The target was a PqqD family protein from Streptomyces.

Target sequence: MPHRIAADVVWMSDDGEVRLYDPASGEFQTLNSTATELWLLIAEGRDTEDIAAELGRRYGAEDPGQLDEITRDVTEFLTRLTRQGLLTTDEQEPPGADGGGRPPHGAQAVADV

Starting nanobody, numbered sequentially along the chain: EVQLVESGGGLVQPGGSLRLSCAASGFTSFLHAMSWVRQAPGKGLEWVATISPLGLFTDYVDSVKGRFTISRDNAKKSLYLQMNSLRAEDTAVYYCAKRSGFSPSFESRGQGTLVTVSS

Modelled complex:
Amino acid sequence: MPHRIAADVVWMSDDGEVRLYDPASGEFQTLNSTATELWLLIAEGRDTEDIAAELGRRYGAEDPGQLDEITRDVTEFLTRLTRQGLLTTDEQEPPGADGGGRPPHGAQAVADV
Amino acid sequence: EVQLVESGGGLVQPGGSLRLSCAASGFTSFLHAMSWVRQAPGKGLEWVATISPLGLFTDYVDSVKGRFTISRDNAKKSLYLQMNSLRAEDTAVYYCAKRSGFSPSFESRGQGTLVTVSS
């Protein structure tokens, strides 16, 4: 199931960094270099498995265990972005059946580098 | 074979800052969770911080939260620790290490870099 950038998110890519505006918080956010790569692969329409495989290839994953670690890292990050309302799925629904695009109380993510 | 080289240590006054670097060289995959650990004189290893393989998640020992920031650059196979508001109790040899399971002994680490915080 591919994730898509939510329609109300404004973002730009400049010199290896993605800057985005989070409509739920009203704050700007700069993605680190790896998160930028991941965001751009989402923008290309790649699904989670393809994203993890591509990042593994770029950074030299040597065995299935490393690819599994990468896949977990990607999957959790995509889940957090979807919970924040920055991504949607093809079902046009926010994650977690909550709707709304905001994280639950006490679910503060450390989203910077 | 993994070759990790720590650098950036030195003598600083309390309240000062240092940035530690760890470079992986050779033909080594860098795509693992990586940690900084430290060893104060006459003491055992203490875990300081960990960063996930892609750098998307970090965690810190409580005593350094808000003062230290772990980061990585996977294209350069490098790991960093920005240390601010340094205290005398931060004095230690700092090592970067590839995390292997939950063992306190880390599988691959360098020779370390000494940080001394003293007036």
């Amino acid at each position: 199931m591919p994730h898509r950038i939510a329609a109300d998110v404004v973002w730009m890519s400049d010199d290896g960094e993605v800057r985005l505006y989070d409509p739920a918080s009203g704050e700007f956010q700069t993605l680190n270099s790896t998160a930028t790569e991941l965001w751009l692969l989402i923008a290309e329409g790649r699904d989670t498995e393809d994203i993890a495989a591509e990042l593994g290839r770029r950074y030299g994953a040597e065995d299935p265990g490393q690819l599994d670690e990468i896949t977990r890292d990607v999957t959790e990050f995509l889940t957090r972005l979807t919970r924040q309302g920055l991504l949607t799925t093809d079902e046009q629904e926010p994650p977690g059946a909550d709707g709304g695009g905001r994280p639950p109380h006490g679910a503060q993510a450390v989203a910077d580098v | 074979e993994v070759q990790l080289v720590e650098s950036g240590g030195g003598l600083v006054q309390p309240g000062g800052s240092l940035r530690l670097s760890c470079a992986a060289s050779g033909f080594t995959s860098f795509l693992h969770a990586m940690s900084w650990v430290r060893q104060a004189p006459g003491k055992g290893l203490e875990w300081v911080a960990t960063i996930s393989p892609l750098g998307l998640f970090t965690d810190y020992v409580d005593s350094v939260k808000g003062r230290f920031t772990i980061s990585r650059d996977n294209a350069k196979k490098s790991l960093y620790l920005q240390m601010n508001s340094l205290r005398a109790e931060d004095t230690a040899v700092y090592y970067c290490a590839k995390r292997s399971g939950f063992s306190p002994s880390f599988e691959s680490r360098g020779q370390g870099t000494l940080v001394t915080v003293s007036s």

All complexes and binding outcomes described here were computed, and none was measured.

The first candidate, G55E in the binder's CDR2, left predicted binding about the same. Gly55 had only grazed the target's Asn32 and Asp73, and the glutamate did no more, although the binder moved on the target. The starting design remained the baseline.

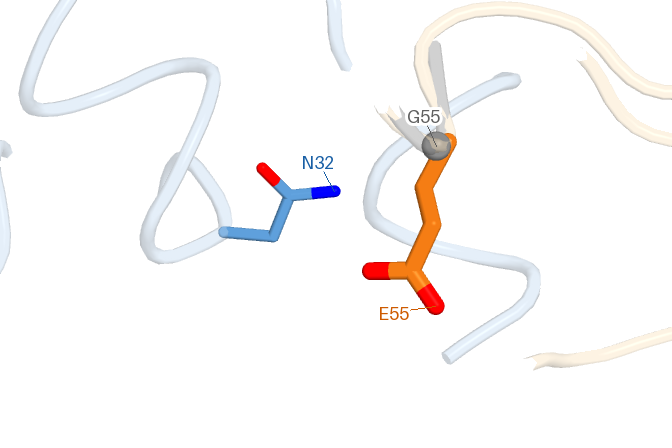
G55E beside the target's Asn32, with the old side chain in gray, the new one in orange and target residues in blue. In every panel, a dashed line is a polar contact in that particular model; the text goes by what most predictions agree on, which may be fewer bonds.

L31K, in CDR1, was predicted to weaken binding. Leu31 had rested against the target's Tyr59, Ala61 and Ile70, whereas the lysine version could not be placed reliably. A charged side chain probably suited this nonpolar patch poorly, though there were no dependable new contacts to confirm it.

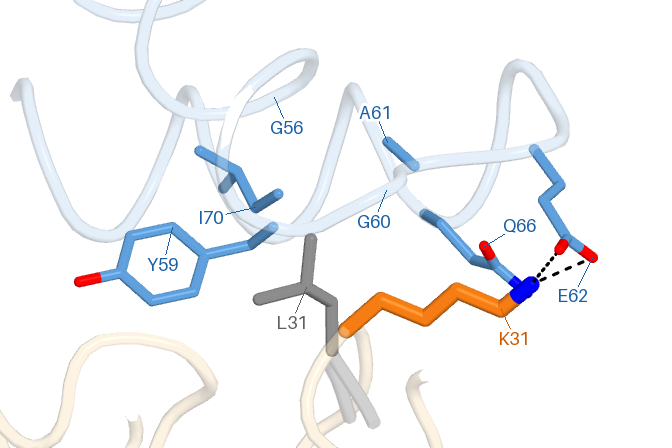
L31K among target residues including Tyr59, Ala61, Gln66 and Ile70.

With S52T, in CDR2, the modelled interaction was essentially unchanged. Threonine kept the hydrogen bond that serine had made to the target's Asp73. The binder resettled, adding hydrogen bonds from its Thr28 to the target's Glu62 and from its Leu31 backbone to the target's Gln66, but these brought no net advantage and the mutation was set aside.

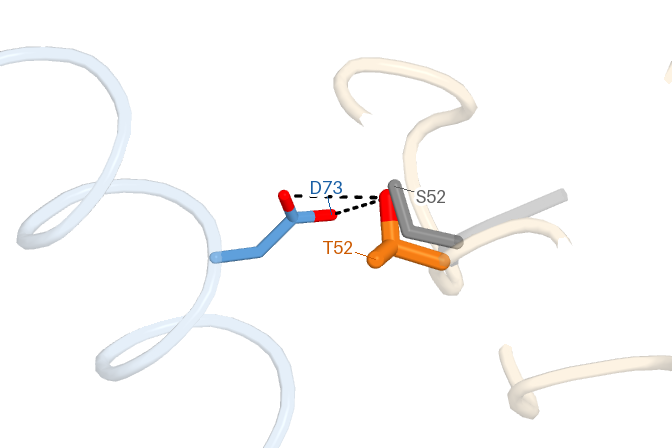
S52T next to the target's Asp73.

L56F, also in CDR2, was predicted to strengthen binding. Leucine had lain against the target's Ala35, Asp73 and Phe77, and phenylalanine kept those contacts while reaching Thr34 and Leu38. The larger ring seemed to fill the space among these helical residues better. As the binder adjusted, its Ser29 formed a hydrogen bond to the target's Gly60 backbone and its Leu54 met the target's Leu55. This candidate became the baseline.

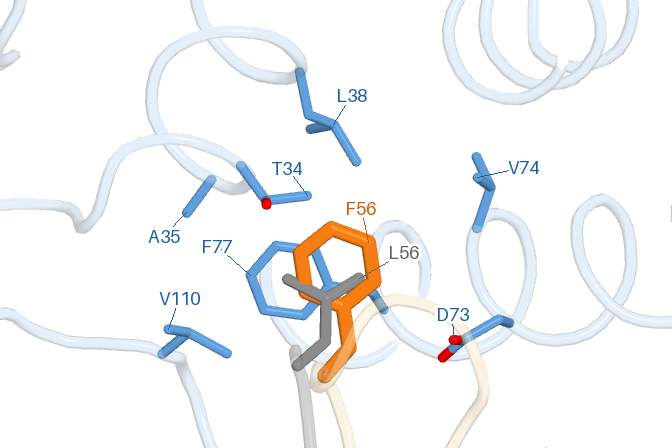
L56F with target residues including Thr34, Ala35, Leu38, Asp73 and Phe77.

S52T was then tried with Phe56 in place, and the modelled interaction got stronger. Threonine retained the hydrogen bond to the target's Asp73 and now also pressed against that residue, plausibly through its extra methyl group. The binder's Ala33 backbone gained a hydrogen bond to the target's Glu69. The mutation's value apparently depended on how the binder was already seated, and it was carried forward with L56F.

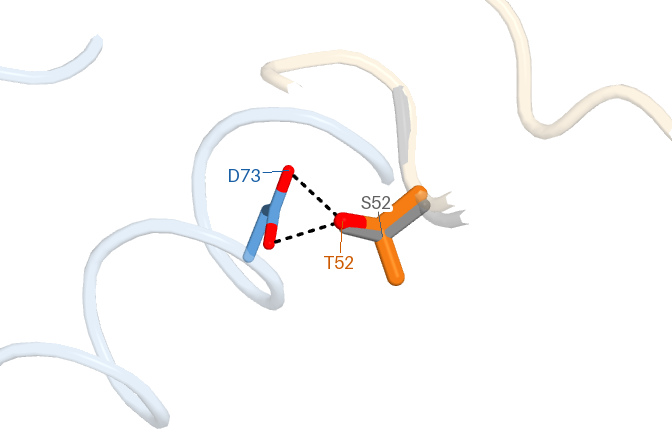
S52T in the Phe56 background, beside the target's Asp73.

S29D, in CDR1, made no clear difference to predicted binding. The serine's hydrogen bond to the target's Gln66 gave way to a glancing contact, and the binder repositioned. That bond therefore looked dispensable, and the baseline stood.

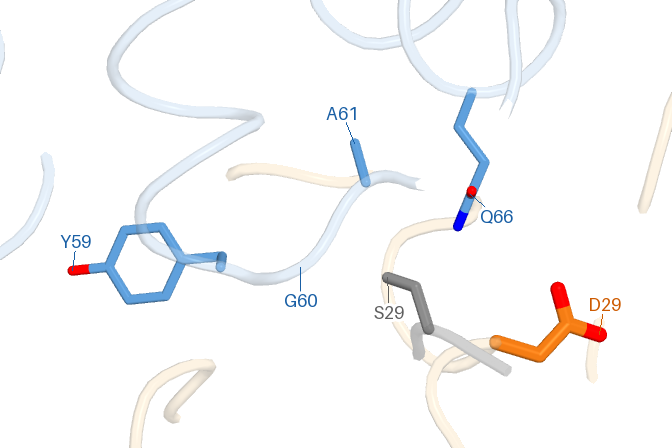
S29D near the target's Tyr59, Gly60, Ala61 and Gln66.

The CDR2 pair G55R/F56M was far less likely to bind, by the model. Arg55 added a hydrogen bond to the target's Thr34, but Met56 missed the target's Ala35 and Val74, which the ring had reached. The interface rearranged with both gains and losses: the binder's Leu31 left the target's Ile70, for example, and its Arg99 approached the similarly charged Arg72 of the target. Poorer filling and repulsion may both have contributed, but neither mutation was tested alone.

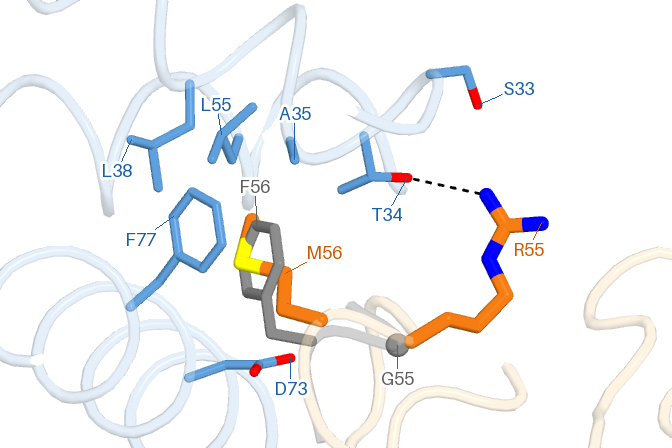
G55R/F56M with target residues including Thr34, Ala35, Leu38, Asp73 and Phe77.

H32L, in CDR1, was predicted to weaken binding greatly. His32 had leaned on the target's Gln66 and formed hydrogen bonds with both Gln66 and Glu69. Leucine still touched Gln66, but its side chain could make neither bond. A new contact between the binder's Leu54 and the target's Asp73 did not compensate, suggesting that position 32 needed a polar group.

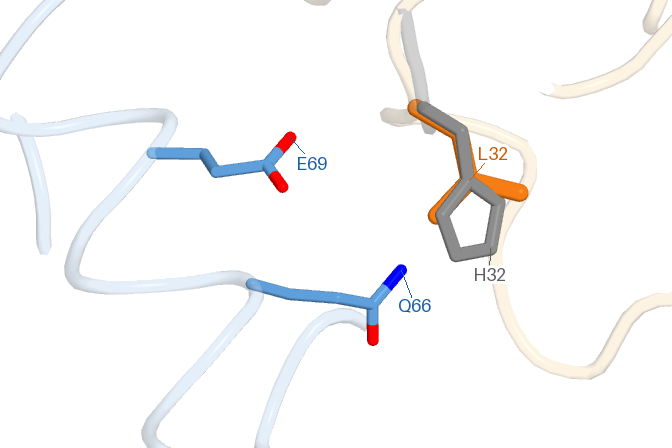
H32L beside the target's Gln66 and Glu69, with the old binder overlaid on the new pose.

At the same position, H32F made the modelled interaction weaker. The phenyl ring stayed against the target's Gln66 without histidine's hydrogen bonds, and the losses elsewhere included the bond from the binder's Ala33 backbone to the target's Glu69. A flat ring alone did not appear to replace histidine at this polar site.

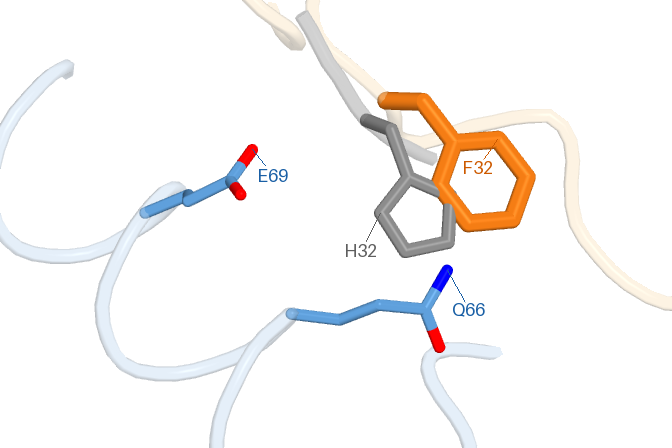
H32F beside the target's Gln66 and Glu69.

L31P/F56I, spanning CDR1 and CDR2, was far inferior by the score. No trustworthy arrangement of the complex emerged, so the new contacts were unknown. Proline may have distorted the loop facing the target's Tyr59 and Ile70, and isoleucine may have underfilled the space beside Leu38 and Phe77, but their effects could not be separated.

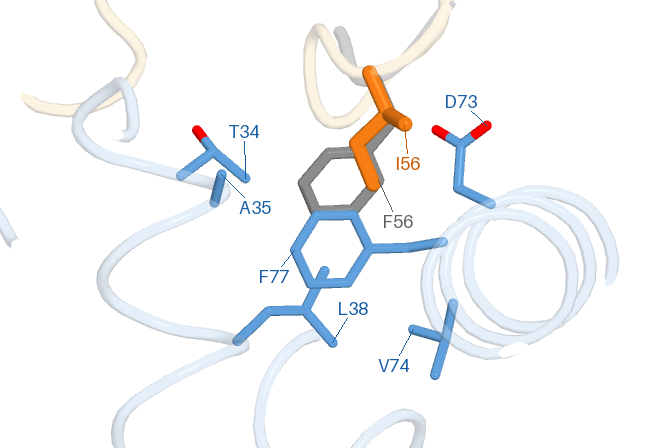
The F56I mutation of L31P/F56I, with the target's Thr34, Ala35, Leu38, Asp73, Val74 and Phe77.

P53V/F57H, both in CDR2, was more likely to bind, by the model. Pro53 had contacted the target's Glu69, while valine also reached Ile70 and Asp73 and made a backbone hydrogen bond to Asp73, perhaps using the amide hydrogen that proline lacks. His57 gave up phenylalanine's contacts with the target's Glu76 and Phe77 and only brushed Asp73 and Arg80. In the shifted complex, the binder's Gly55 backbone also bonded to Asp73. The contacts gained lay mostly around position 53, but neither mutation was isolated, and both entered the baseline.

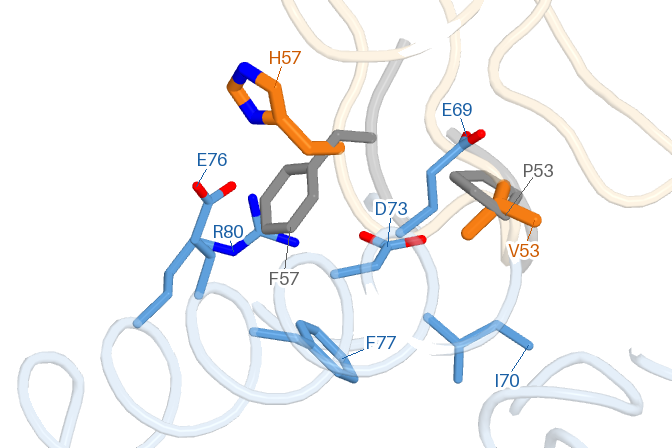
P53V/F57H with the target's Glu69, Ile70, Asp73, Glu76, Phe77 and Arg80.

F56Y was predicted to weaken binding relative to this new baseline. Tyrosine preserved most of the ring's contacts and added a hydrogen bond to the target's Thr34 backbone, but lost touch with Val113. The cost of burying a hydroxyl in a largely nonpolar pocket may have outweighed that bond.

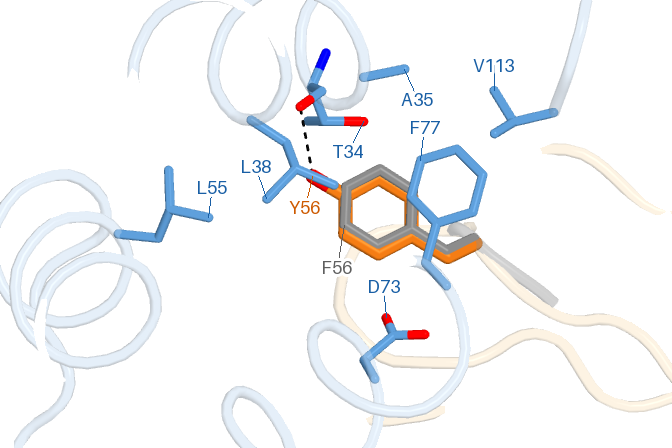
F56Y among target residues including Thr34, Leu38, Phe77 and Val113.

With H32F/T52S, the modelled interaction got weaker. Phe32 made no lasting contact where histidine had engaged the target's Gln66 and Glu69. Ser52 kept its hydrogen bond to the target's Asp73 but no longer nestled against it, and the backbone bonds from the binder's Ala33 and Gly55 disappeared. Both mutations ran against earlier single-residue results, although their shares here were unknown.

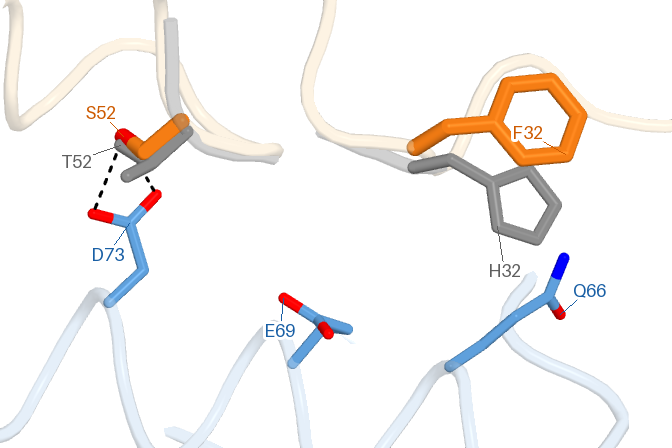
H32F/T52S with the target's Gln66, Glu69 and Asp73.

F102G, in CDR3, was inferior by the score. Neither residue touched the target consistently, so direct contacts did not explain the result. The binder's His32 did lose its hydrogen bond to the target's Glu69, possibly an indirect effect of a more flexible CDR3.

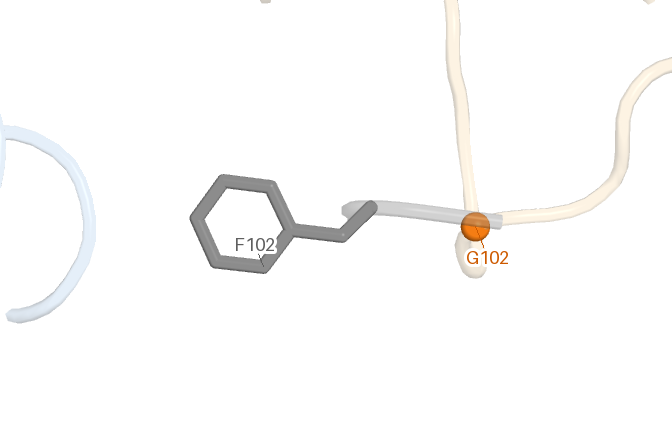
F102G with the old binder overlaid on the new pose and no target residue close enough to be drawn.

F56W was predicted to weaken binding sharply. Tryptophan kept much of the pocket but lost the target's Ala35 and Val113. The binder's His32 also lost its bond to the target's Glu69, and its Leu54 came away from the target's Ile70. The indole was probably too bulky to fit without disturbing the rest of the interface.

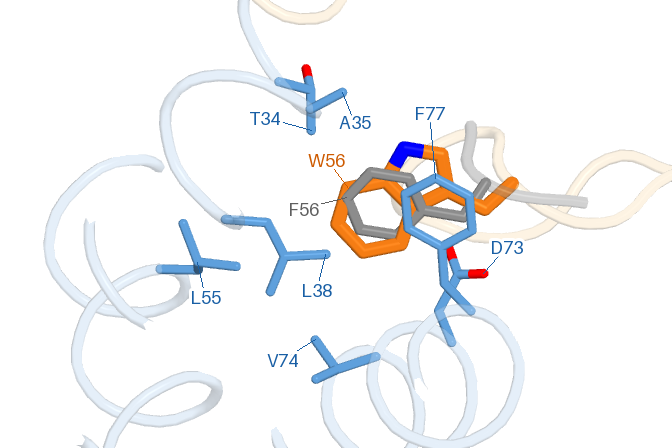
F56W among target residues including Thr34, Ala35, Leu38, Val74 and Phe77.

S29L/F102D, in CDR1 and CDR3, was about as likely to bind as the baseline, by the model. Leu29 dropped the hydrogen bond to the target's Gln66, and neither new residue engaged the target steadily. New contacts from the binder's Thr28 to the target's Glu62, and from its His32 to the target's Glu69, may have offset the loss. Position 102 did not seem to require an aromatic ring, and the baseline was retained.

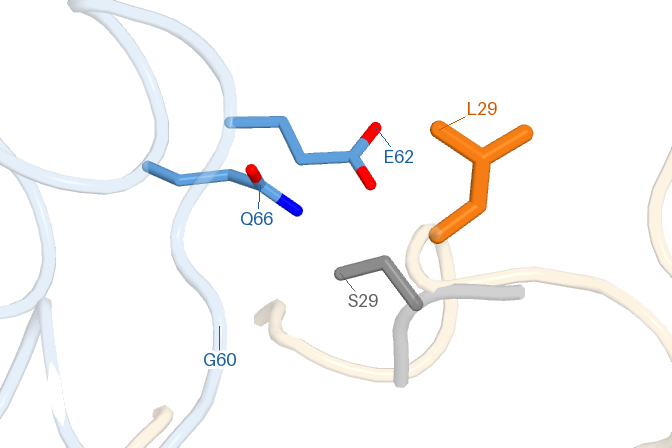
The S29L mutation of S29L/F102D, near the target's Gly60, Glu62 and Gln66.

The best design overall carried S52T/P53V/L56F/F57H. It was far more likely to bind than the starting nanobody, by the model, and its interface was predicted with moderate confidence.

Final sequence: EVQLVESGGGLVQPGGSLRLSCAASGFTSFLHAMSWVRQAPGKGLEWVATITVLGFHTDYVDSVKGRFTISRDNAKKSLYLQMNSLRAEDTAVYYCAKRSGFSPSFESRGQGTLVTVSS

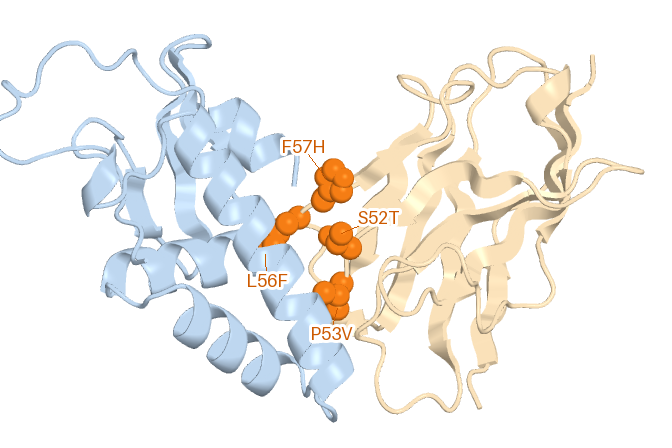
The whole final complex, with the target in pale blue, the binder in pale orange and the side chains that differ from the start as orange spheres.

The predictions favored an interface carried by CDR2 and CDR1, with framework Asn74 resting on the target's Tyr59. At binder position 56 they preferred phenylalanine for the target pocket lined by Thr34, Ala35, Leu38, Val74 and Phe77, where leucine seemed too small, tyrosine too polar and tryptophan too large. Around the target's Asp73, they favored hydrogen bonds from Thr52 and from the backbone of binder residues 53 to 55, with nonpolar Val53 and Leu54 against the target's Ile70. Val53 was only ever assessed together with His57.

In CDR1, the predictions favored a nonpolar Leu31 against the target's Tyr59, Ala61 and Ile70, and a hydrogen-bonding His32 facing the target's Gln66 and Glu69, while position 29 was tolerant. They disfavored lysine at 31, nonpolar replacements at 32, glycine at 102, and the pairs G55R/F56M and L31P/F56I. Added hydrogen bonds did not reliably improve predicted binding, and matching each side chain's size and polarity to its patch of the target appeared to matter more.